# Fitting a minibinder to a phage capsid-like domain

The target is a phage capsid-like C-terminal domain-containing protein, possibly just one domain of it. Every structure and verdict on binding here comes from computation, not experiment.

Target sequence: MAVLTTGDLTLPTQILDPWLKNVSQGSAVSQLANAIPMKFGAGEAFIFDIGEAEYVGEGANKGPSTVTREVQTVEPYKFHKTVRWTEEVQWADEDHQLGVVQEILALIQPSLSRALDFGVLHGINPNTGTRPAAMSRALTDTTNVVSTGEGVAQVDAADQLVLASGNVPADMALAPGFAAEFSTTRDSDGRKVYPGLNLGAGISEFEGHRAATSRTVSDLGVNKGASGISAFVGDFSAIRWGIQKSIGLEVIRYGDPDGQGDLKRNNQIAFRAEVVYGWGIADLAAFAKIAPAEVPAG

Starting binder: SEEAEEFEAEMEAQIAKFEQKDAALEQELADADPDDEDRRQEIRLDIELNRFLMQLYIIPAEDKLEDLRNQ

A model of the two together, with the target as the first chain:
Amino acid sequence: MAVLTTGDLTLPTQILDPWLKNVSQGSAVSQLANAIPMKFGAGEAFIFDIGEAEYVGEGANKGPSTVTREVQTVEPYKFHKTVRWTEEVQWADEDHQLGVVQEILALIQPSLSRALDFGVLHGINPNTGTRPAAMSRALTDTTNVVSTGEGVAQVDAADQLVLASGNVPADMALAPGFAAEFSTTRDSDGRKVYPGLNLGAGISEFEGHRAATSRTVSDLGVNKGASGISAFVGDFSAIRWGIQKSIGLEVIRYGDPDGQGDLKRNNQIAFRAEVVYGWGIADLAAFAKIAPAEVPAG
Amino acid sequence: SEEAEEFEAEMEAQIAKFEQKDAALEQELADADPDDEDRRQEIRLDIELNRFLMQLYIIPAEDKLEDLRNQ
Repeated sequence: MAVLTTGDLTLPTQILDPWLKNVSQGSAVSQLANAIPMKFGAGEAFIFDIGEAEYVGEGANKGPSTVTREVQTVEPYKFHKTVRWTEEVQWADEDHQLGVVQEILALIQPSLSRALDFGVLHGINPNTGTRPAAMSRALTDTTNVVSTGEGVAQVDAADQLVLASGNVPADMALAPGFAAEFSTTRDSDGRKVYPGLNLGAGISEFEGHRAATSRTVSDLGVNKGASGISAFVGDFSAIRWGIQKSIGLEVIRYGDPDGQGDLKRNNQIAFRAEVVYGWGIADLAAFAKIAPAEVPAG
Repeated sequence: SEEAEEFEAEMEAQIAKFEQKDAALEQELADADPDDEDRRQEIRLDIELNRFLMQLYIIPAEDKLEDLRNQ
């Protein structure tokens, strides 16, 4: 039997902040949101403070102004990673211990980056392709839909929907195929028509928008199918995300927890780490989706 | 057992190193210029890191010591 010495460890800021930056840079949503990821403790709710102050008219009750908090409580998405090292490394100096934590976080980072996009954009667990009950909102739930037109006209239509709702369509998340239509468009002299848009990682410029390209816009994952969405347009500052400050740690000193051979026979210790995260979307009307109605899922 | 006693001594020595570093960092923070917030924050971060690494060591070390005592 594994001996559990479990504790929630609070990630030190020197490790957490650079790692969260890497998670954010791997996520189109987080890059566009341009928000420092929130950190929360065990048992805390993920909270957005996004309500407007309540207006109390003259002659009405003189209650205090109340800001309505929009709270999205996400059932914890948990990422389990098992890392092994020799007992010699475990009992070594602090530099080796730090290296272990960094290795675990590096193994978790890509999965968390993709999970953030899938949750915010589509409201799905990427492992199942289905919406967990706790994911009450996703950008795909917006009623601002562009289903007709082609090319930049679809972007213009999306902008108008966001503007009509009283929001500024400053940002876009594009599927790579949709972005490629613009990034490869050249005039008769061979010059790029949209020179600011790139297909790589990071934020680029496209027609007055901060643009991020990600396969997560159009793909729901291997064997999960296409989303039917070419882009999301809107005010991504309406999105926040965070992680729990602590990591659940399980020390496994015997057995074969990951199929790589017996721990004791190999004089090894395994570490199983778990990260808990959440996000919130302030206003779905701040977003529009470009989803051609004529293209069947497939 | 002799093995348990040897590991306990090693464990106590390592914990003492973490505690000695914690005390040194706390003293460094107390001595830092109150107006140099960048330096003070740097020290606070070092304290946080050291305490995290101490717990990362202690959790499995206590487990191993208990195993050795039960042999």

The target's site includes a stretch from Leu9 to Gln14, a patch around Trp91 and Gln97, and an edge bearing Arg253. The 71-residue binder meets it mainly with its second helix. Each round alters the best design so far and is compared with it. Swaps always refer to binder residues and carry forward only when predicted binding improves.

## Along the second helix

Round 1 is Glu48Asp/Leu49Lys/Phe52Tyr. Glu48 hydrogen-bonds to target Thr13, Leu49 touches target Pro12, Gln14 and Ile15, and Phe52 covers target Leu9 through Pro12 and Val101. Do these swaps reduce affinity?

Prediction: Yes, affinity seems to fall sharply. No reliable complex emerges. Adding a charge and a hydroxyl against a greasy surface may be costly, as may shortening Glu48.

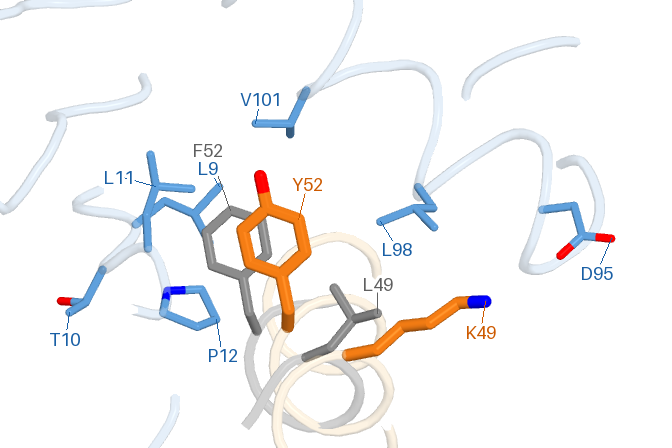
Phe52Tyr and Leu49Lys near target Leu9, Pro12 and Val101, with old side chains gray, new ones orange and target residues blue. Dashes in these pictures mark polar contacts in a single prediction; the text counts only contacts that most of the models share.

Round 2 is Lys21Arg/Tyr57Val/Asp63Ser. Lys21 and Asp63 form salt bridges with target Glu94 and Arg253, respectively, while Tyr57 leans on target Trp91. Does the variant at least match the starting design?

Prediction: No, it falls short. Arg21 finds no lasting partner, Ser63 hydrogen-bonds to Arg253, and Val57 still meets Trp91, though binder Pro60 no longer does. Lost charge pairs or the smaller side chain at 57 could be responsible.

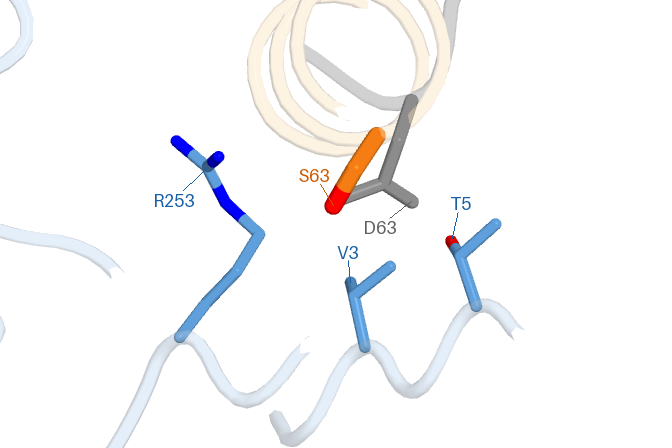
Asp63Ser beside target Val3, Thr5 and Arg253.

Round 3 is Phe52Leu/Pro60Ile/Asp63Ser. Phe52 lies across target Leu9 through Pro12, Pro60 touches target Trp91, and Asp63 pairs with target Arg253. In which direction do the swaps push binding?

Prediction: Upward, and all three are kept. Leu52 retains target Leu9, Pro12 and Val101, Ile60 reaches Phe271 as well as Trp91, and Ser63 meets Val251 while hydrogen-bonding to Arg253. Binder Gln55 gains hydrogen bonds to target Thr10. Replacing proline may steady the helix and fill more space, though no swap can be credited alone.

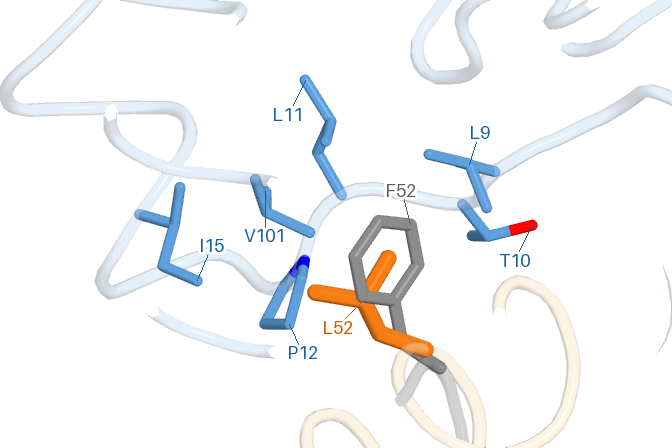
Phe52Leu among target Leu9, Pro12, Ile15 and Val101.

Round 4 is Lys21Arg/Glu48Asp/Gln55Thr. Lys21 pairs with target Glu94, Glu48 hydrogen-bonds to the backbone of target Thr13, and Gln55 to target Thr10. Might this make a weaker binder?

Prediction: Yes, a much weaker one, without a dependable binding position. Aspartate and threonine are shorter than the residues they replace and may not reach the same partners.

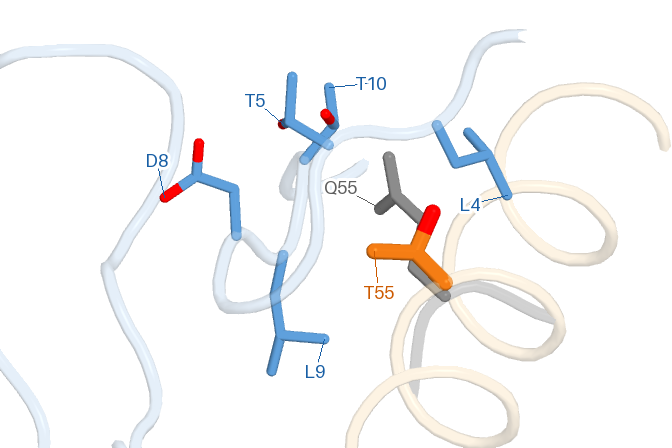
Gln55Thr, overlaid on the earlier design's pose, near target Leu9 and Thr10.

## Around the target's Trp91 and Gln97

Round 5 is Leu53Gln/Glu62Asn. Leu53 rests against target Glu94 and Gln97, and its backbone hydrogen-bonds to the latter. Glu62 has no consistent contact. Is the pair beneficial, detrimental or neutral?

Prediction: Strongly detrimental. The model cannot place the binder with confidence. The likelier cause is a polar amide replacing leucine within the interface, although asparagine also suits helices poorly.

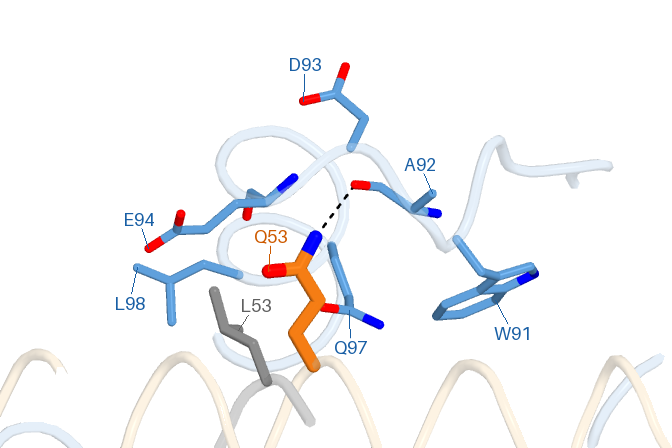
Leu53Gln near target Glu94, Gln97 and Leu98.

Round 6 is Leu53Thr/Tyr57Leu/Ile60Leu. Leu53 touches target Glu94 and Gln97, Tyr57 touches target Trp91, and Ile60 spans Trp91 and target Phe271. Does affinity suffer?

Prediction: Yes, it seems to drop steeply. The binder shifts, bringing its first helix further onto Trp91. Thr53 and Leu57 still make contact, but Leu60 only grazes the target. Shape probably matters here as well as greasiness.

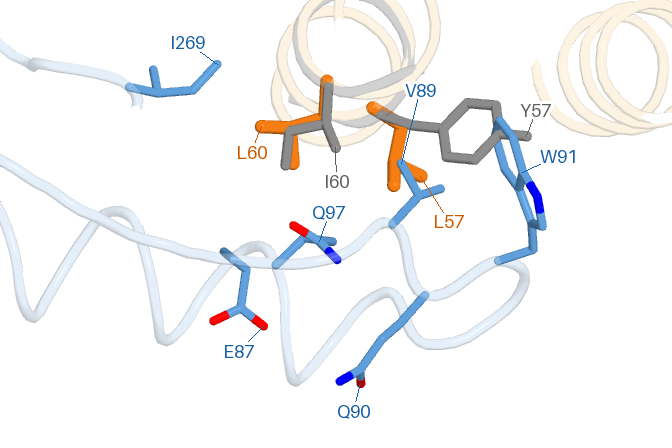
Ile60Leu and Tyr57Leu near target Val89, Trp91 and Gln97, with the old binder overlaid on the new pose.

## The Arg253 edge

Round 7 is Ile15Leu/Ser63Gln. Binder Ile15 has no regular partner, while Ser63 touches target Val251 and hydrogen-bonds to target Arg253. Is the variant at least as good as the best design so far?

Prediction: No, it trails. Leu15 also lacks a partner, and Gln63 touches both target residues without the hydrogen bond. Binder Asp67 trades a hydrogen bond with target Tyr254 for a salt bridge with Arg253. A compact side chain may fit position 63 better.

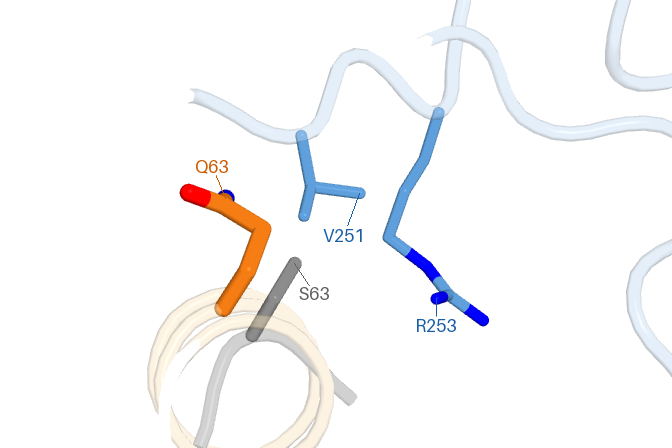
Ser63Gln beside target Val251 and Arg253.

Round 8 is Lys21Tyr/Asp67Val. Lys21 pairs with target Glu94, while Asp67 lies against target Arg253 and hydrogen-bonds to target Tyr254. Which way does binding move?

Prediction: Far downward, with no trustworthy docking. Valine cannot accept that hydrogen bond and tyrosine cannot form the salt bridge, so either loss could contribute.

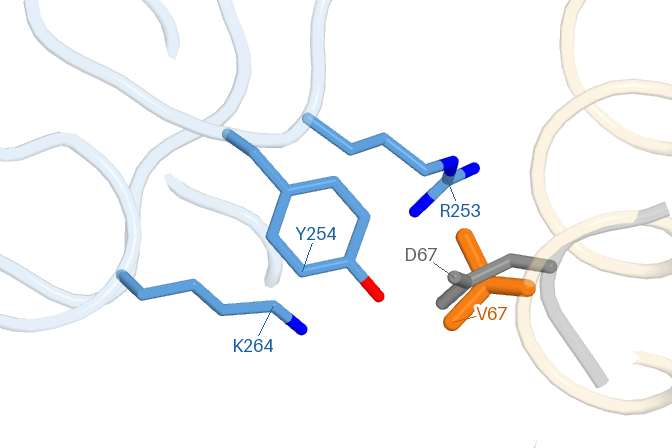
Asp67Val, overlaid on the earlier design's pose, near target Arg253, Tyr254 and Lys264.

## The target's N-terminal stretch

Round 9 is Phe18Ser/Gln55Trp. Phe18 just brushes target Gln97, and Gln55 touches target Leu9 and hydrogen-bonds to target Thr10. Could you tell me whether this weakens the binder?

Prediction: Yes, it is weaker. Ser18 makes no lasting contact, and Trp55 settles against target Leu4. That contact probably fails to repay the lost bonds to Thr10.

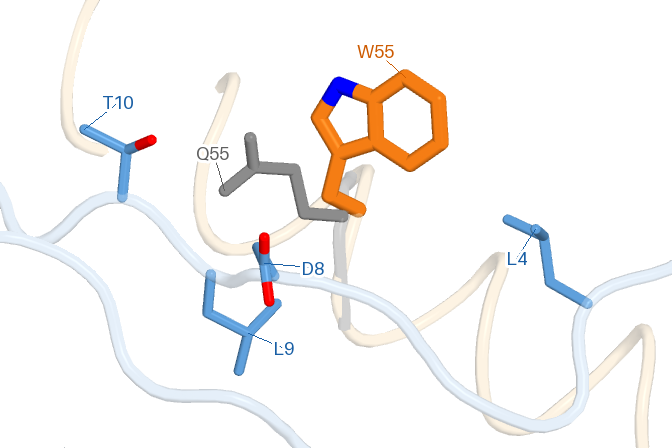
Gln55Trp near target Leu4, Leu9 and Thr10.

Round 10 is Gln14Tyr/Ile59His. Binder Gln14 touches target Ala92, and Ile59 nestles against target Gly7, Leu9 and Leu249. Which label fits: beneficial, detrimental or neutral?

Prediction: Detrimental. Tyr14 keeps Ala92, while His59 hydrogen-bonds to the backbone of target Asp8 but loses Leu249. Nonpolar packing may be worth more here than the added bond.

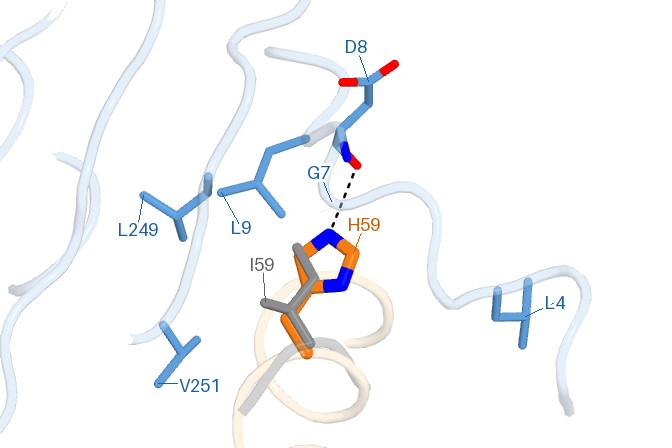
Ile59His among target Gly7, Asp8, Leu9 and Leu249.

Round 11 is Leu45Gln/Gln55Tyr. Leu45 rests on target Gln14, and Gln55 hydrogen-bonds to target Thr10. Do these swaps lower affinity?

Prediction: Yes, affinity seems to decrease. Gln45 keeps its contact and adds a hydrogen bond through its backbone. Tyr55, like tryptophan before it, leaves Thr10 for target Leu4, which again points to the value of glutamine's amide.

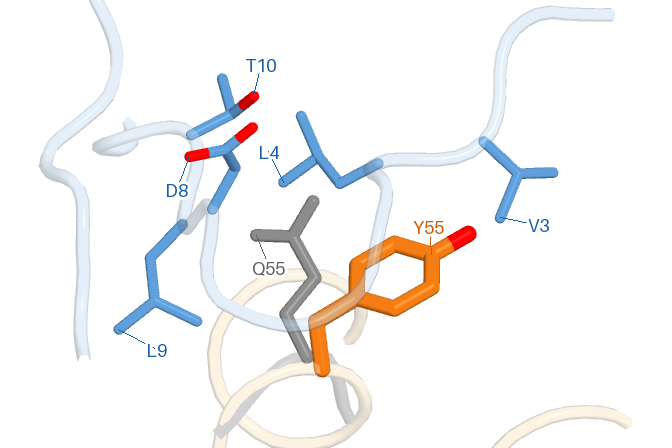
Gln55Tyr near target Leu4, Leu9 and Thr10.

## Both ends and the middle of the interface

Round 12 is Lys21Asn/Glu48Ile/Lys64Asp. Lys21 pairs with target Glu94, Glu48 touches target Pro12 and hydrogen-bonds to target Thr13, and Lys64 skims target Arg253. Does the variant clear the bar set by the best design so far?

Prediction: No, it misses by a wide margin, and its placement is uncertain. Isoleucine cannot make glutamate's hydrogen bond, though turning the binder more negative at 21 and 64 may matter too.

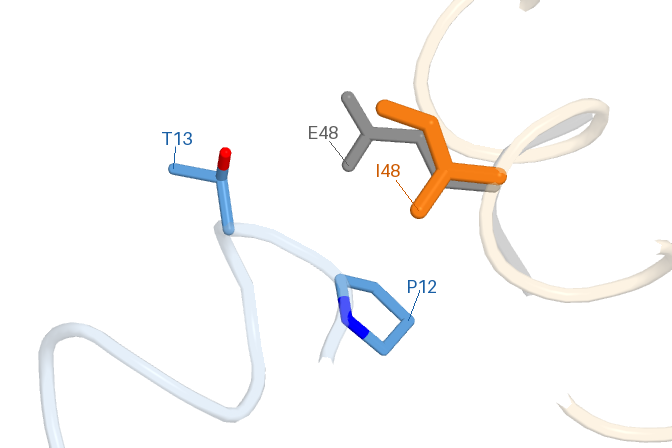
Glu48Ile, overlaid on the earlier design's pose, beside target Pro12 and Thr13.

Round 13 is Glu48Ser/Ser63Gln/Lys64Glu. Glu48 and Ser63 hydrogen-bond to target Thr13 and Arg253, respectively, and Lys64 is only just within reach of Arg253. Where does this push binding?

Prediction: Sharply downward, and no convincing complex forms. Gln63 still allowed docking in round 7, so suspicion also falls on the short serine at 48 or the charge reversal at 64.

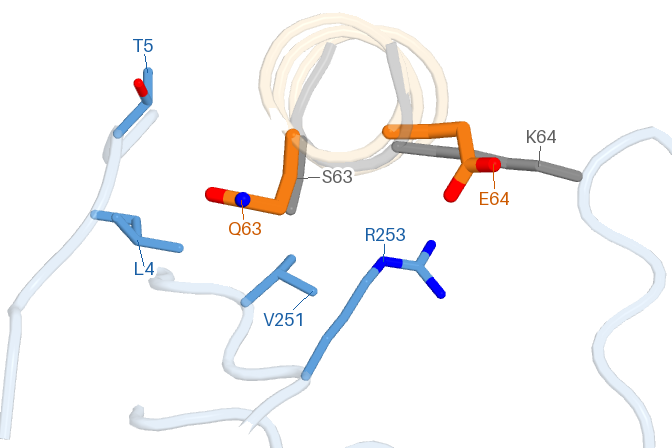
Ser63Gln and Lys64Glu near target Thr5, Val251 and Arg253.

Round 14 is Phe18Tyr/Leu45Asp. Phe18 lightly touches target Gln97, and Leu45 leans on target Gln14. Would this be a weaker binder?

Prediction: Not weaker but stronger, and both swaps are kept. Tyr18 hydrogen-bonds to Gln97, presumably through its added hydroxyl, and the backbone of Asp45 bonds to target Gln14. Binder Glu48 regains a hydrogen bond to target Thr13, while Lys21 loses its salt bridge. The new polar contacts may explain the gain, but neither swap is tested alone.

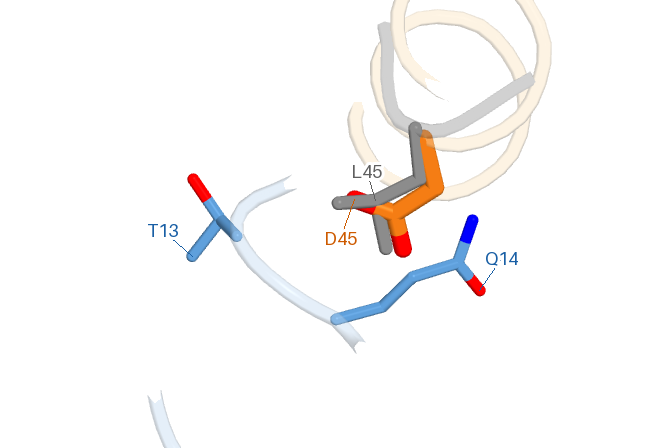
Leu45Asp beside target Thr13 and Gln14.

Round 15 is Leu53Glu/Lys64Arg. Leu53 sits against target Glu94, Gln97 and Leu98, and Lys64 grazes target Arg253. Beneficial, detrimental or neutral?

Prediction: Heavily detrimental. Glu53 keeps only Gln97, and binder Tyr18 loses its hydrogen bond. Arg64 pairs with target Glu87 and touches Trp91, but approaches the like charge of Arg253. As with glutamine and threonine, polarity at 53 is a plausible cause.

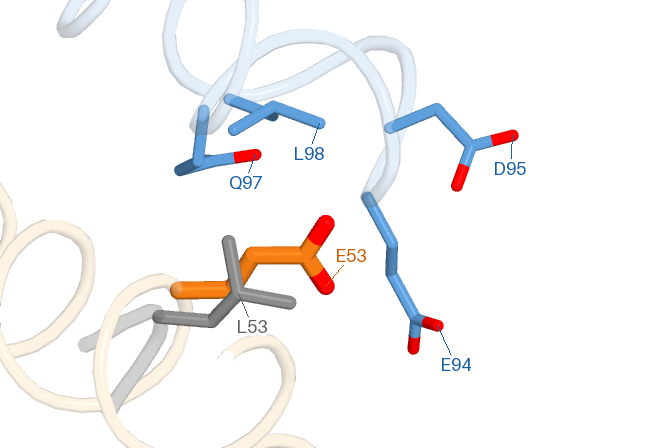
Leu53Glu near target Glu94, Gln97 and Leu98.

Round 16 is Tyr18Phe/Leu52Phe/Ser63Asp, restoring three starting residues. Tyr18 hydrogen-bonds to target Gln97, Leu52 touches target Leu9 and Pro12, and Ser63 meets target Thr5, Val251 and Arg253. Does this reduce affinity?

Prediction: Yes, apparently by a lot. Phe18 loses the hydrogen bond, yet Phe52 covers more surface and Asp63 forms salt bridges with target Arg253 and Lys264. Binder Gln55 loses a bond to target Thr10, and Ile59 leaves target Leu249. The larger ring may disturb its neighbors, though the contacts do not fully explain the drop.

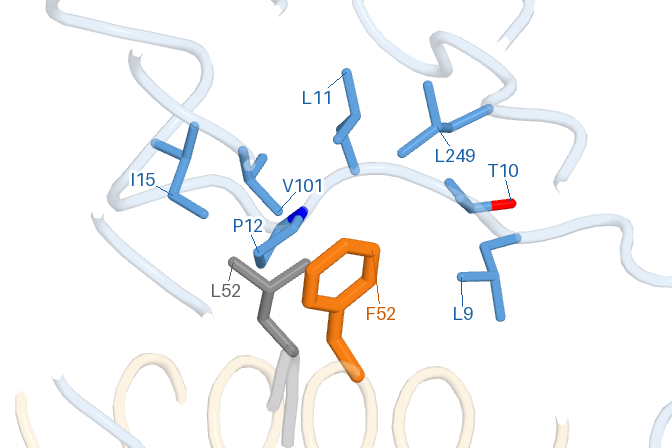
Leu52Phe among target Leu9, Thr10, Pro12 and Val101.

## What the target wants

The best design overall comes from round 14 and carries Phe18Tyr/Leu45Asp/Phe52Leu/Pro60Ile/Asp63Ser. It is predicted to bind far better than the start, with a confidently modelled interface.

Final binder: SEEAEEFEAEMEAQIAKYEQKDAALEQELADADPDDEDRRQEIRDDIELNRLLMQLYIIIAESKLEDLRNQ

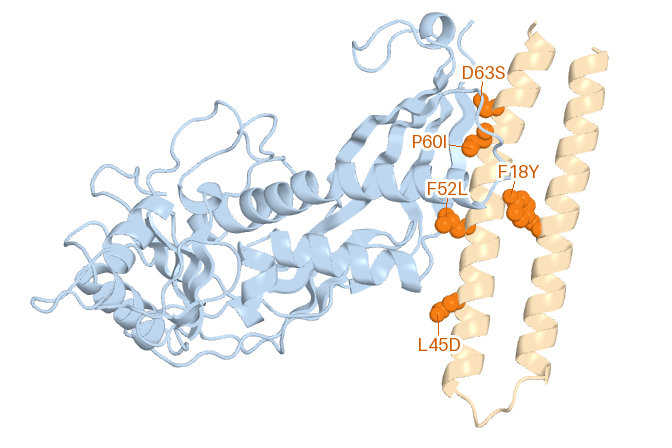
The final complex, with the target pale blue, the binder pale orange and side chains that differ from the start as orange spheres.

The predictions favor a nonpolar core on the binder's second helix: Leu52 against target Leu9 and Pro12, Leu53 and Leu56 by target Gln97, and Ile59 against target Leu249. Tyr57 and Ile60 cover target Trp91.

Around that core, they favor hydrogen-bonding side chains of the right length. Binder Glu48 reaches target Thr13, Gln55 reaches Thr10, Tyr18 reaches Gln97, Ser63 reaches Arg253 and Asp67 reaches Tyr254. Position 45 accepts aspartate, and Lys21's salt bridge appears dispensable.

Since swaps always come in groups, the cautions are inferences. The predictions argue against polar residues at 53, histidine at 59, aromatic rings at 52 or 55, larger side chains at 63, and shortening or removing the carboxylate side chain at 48.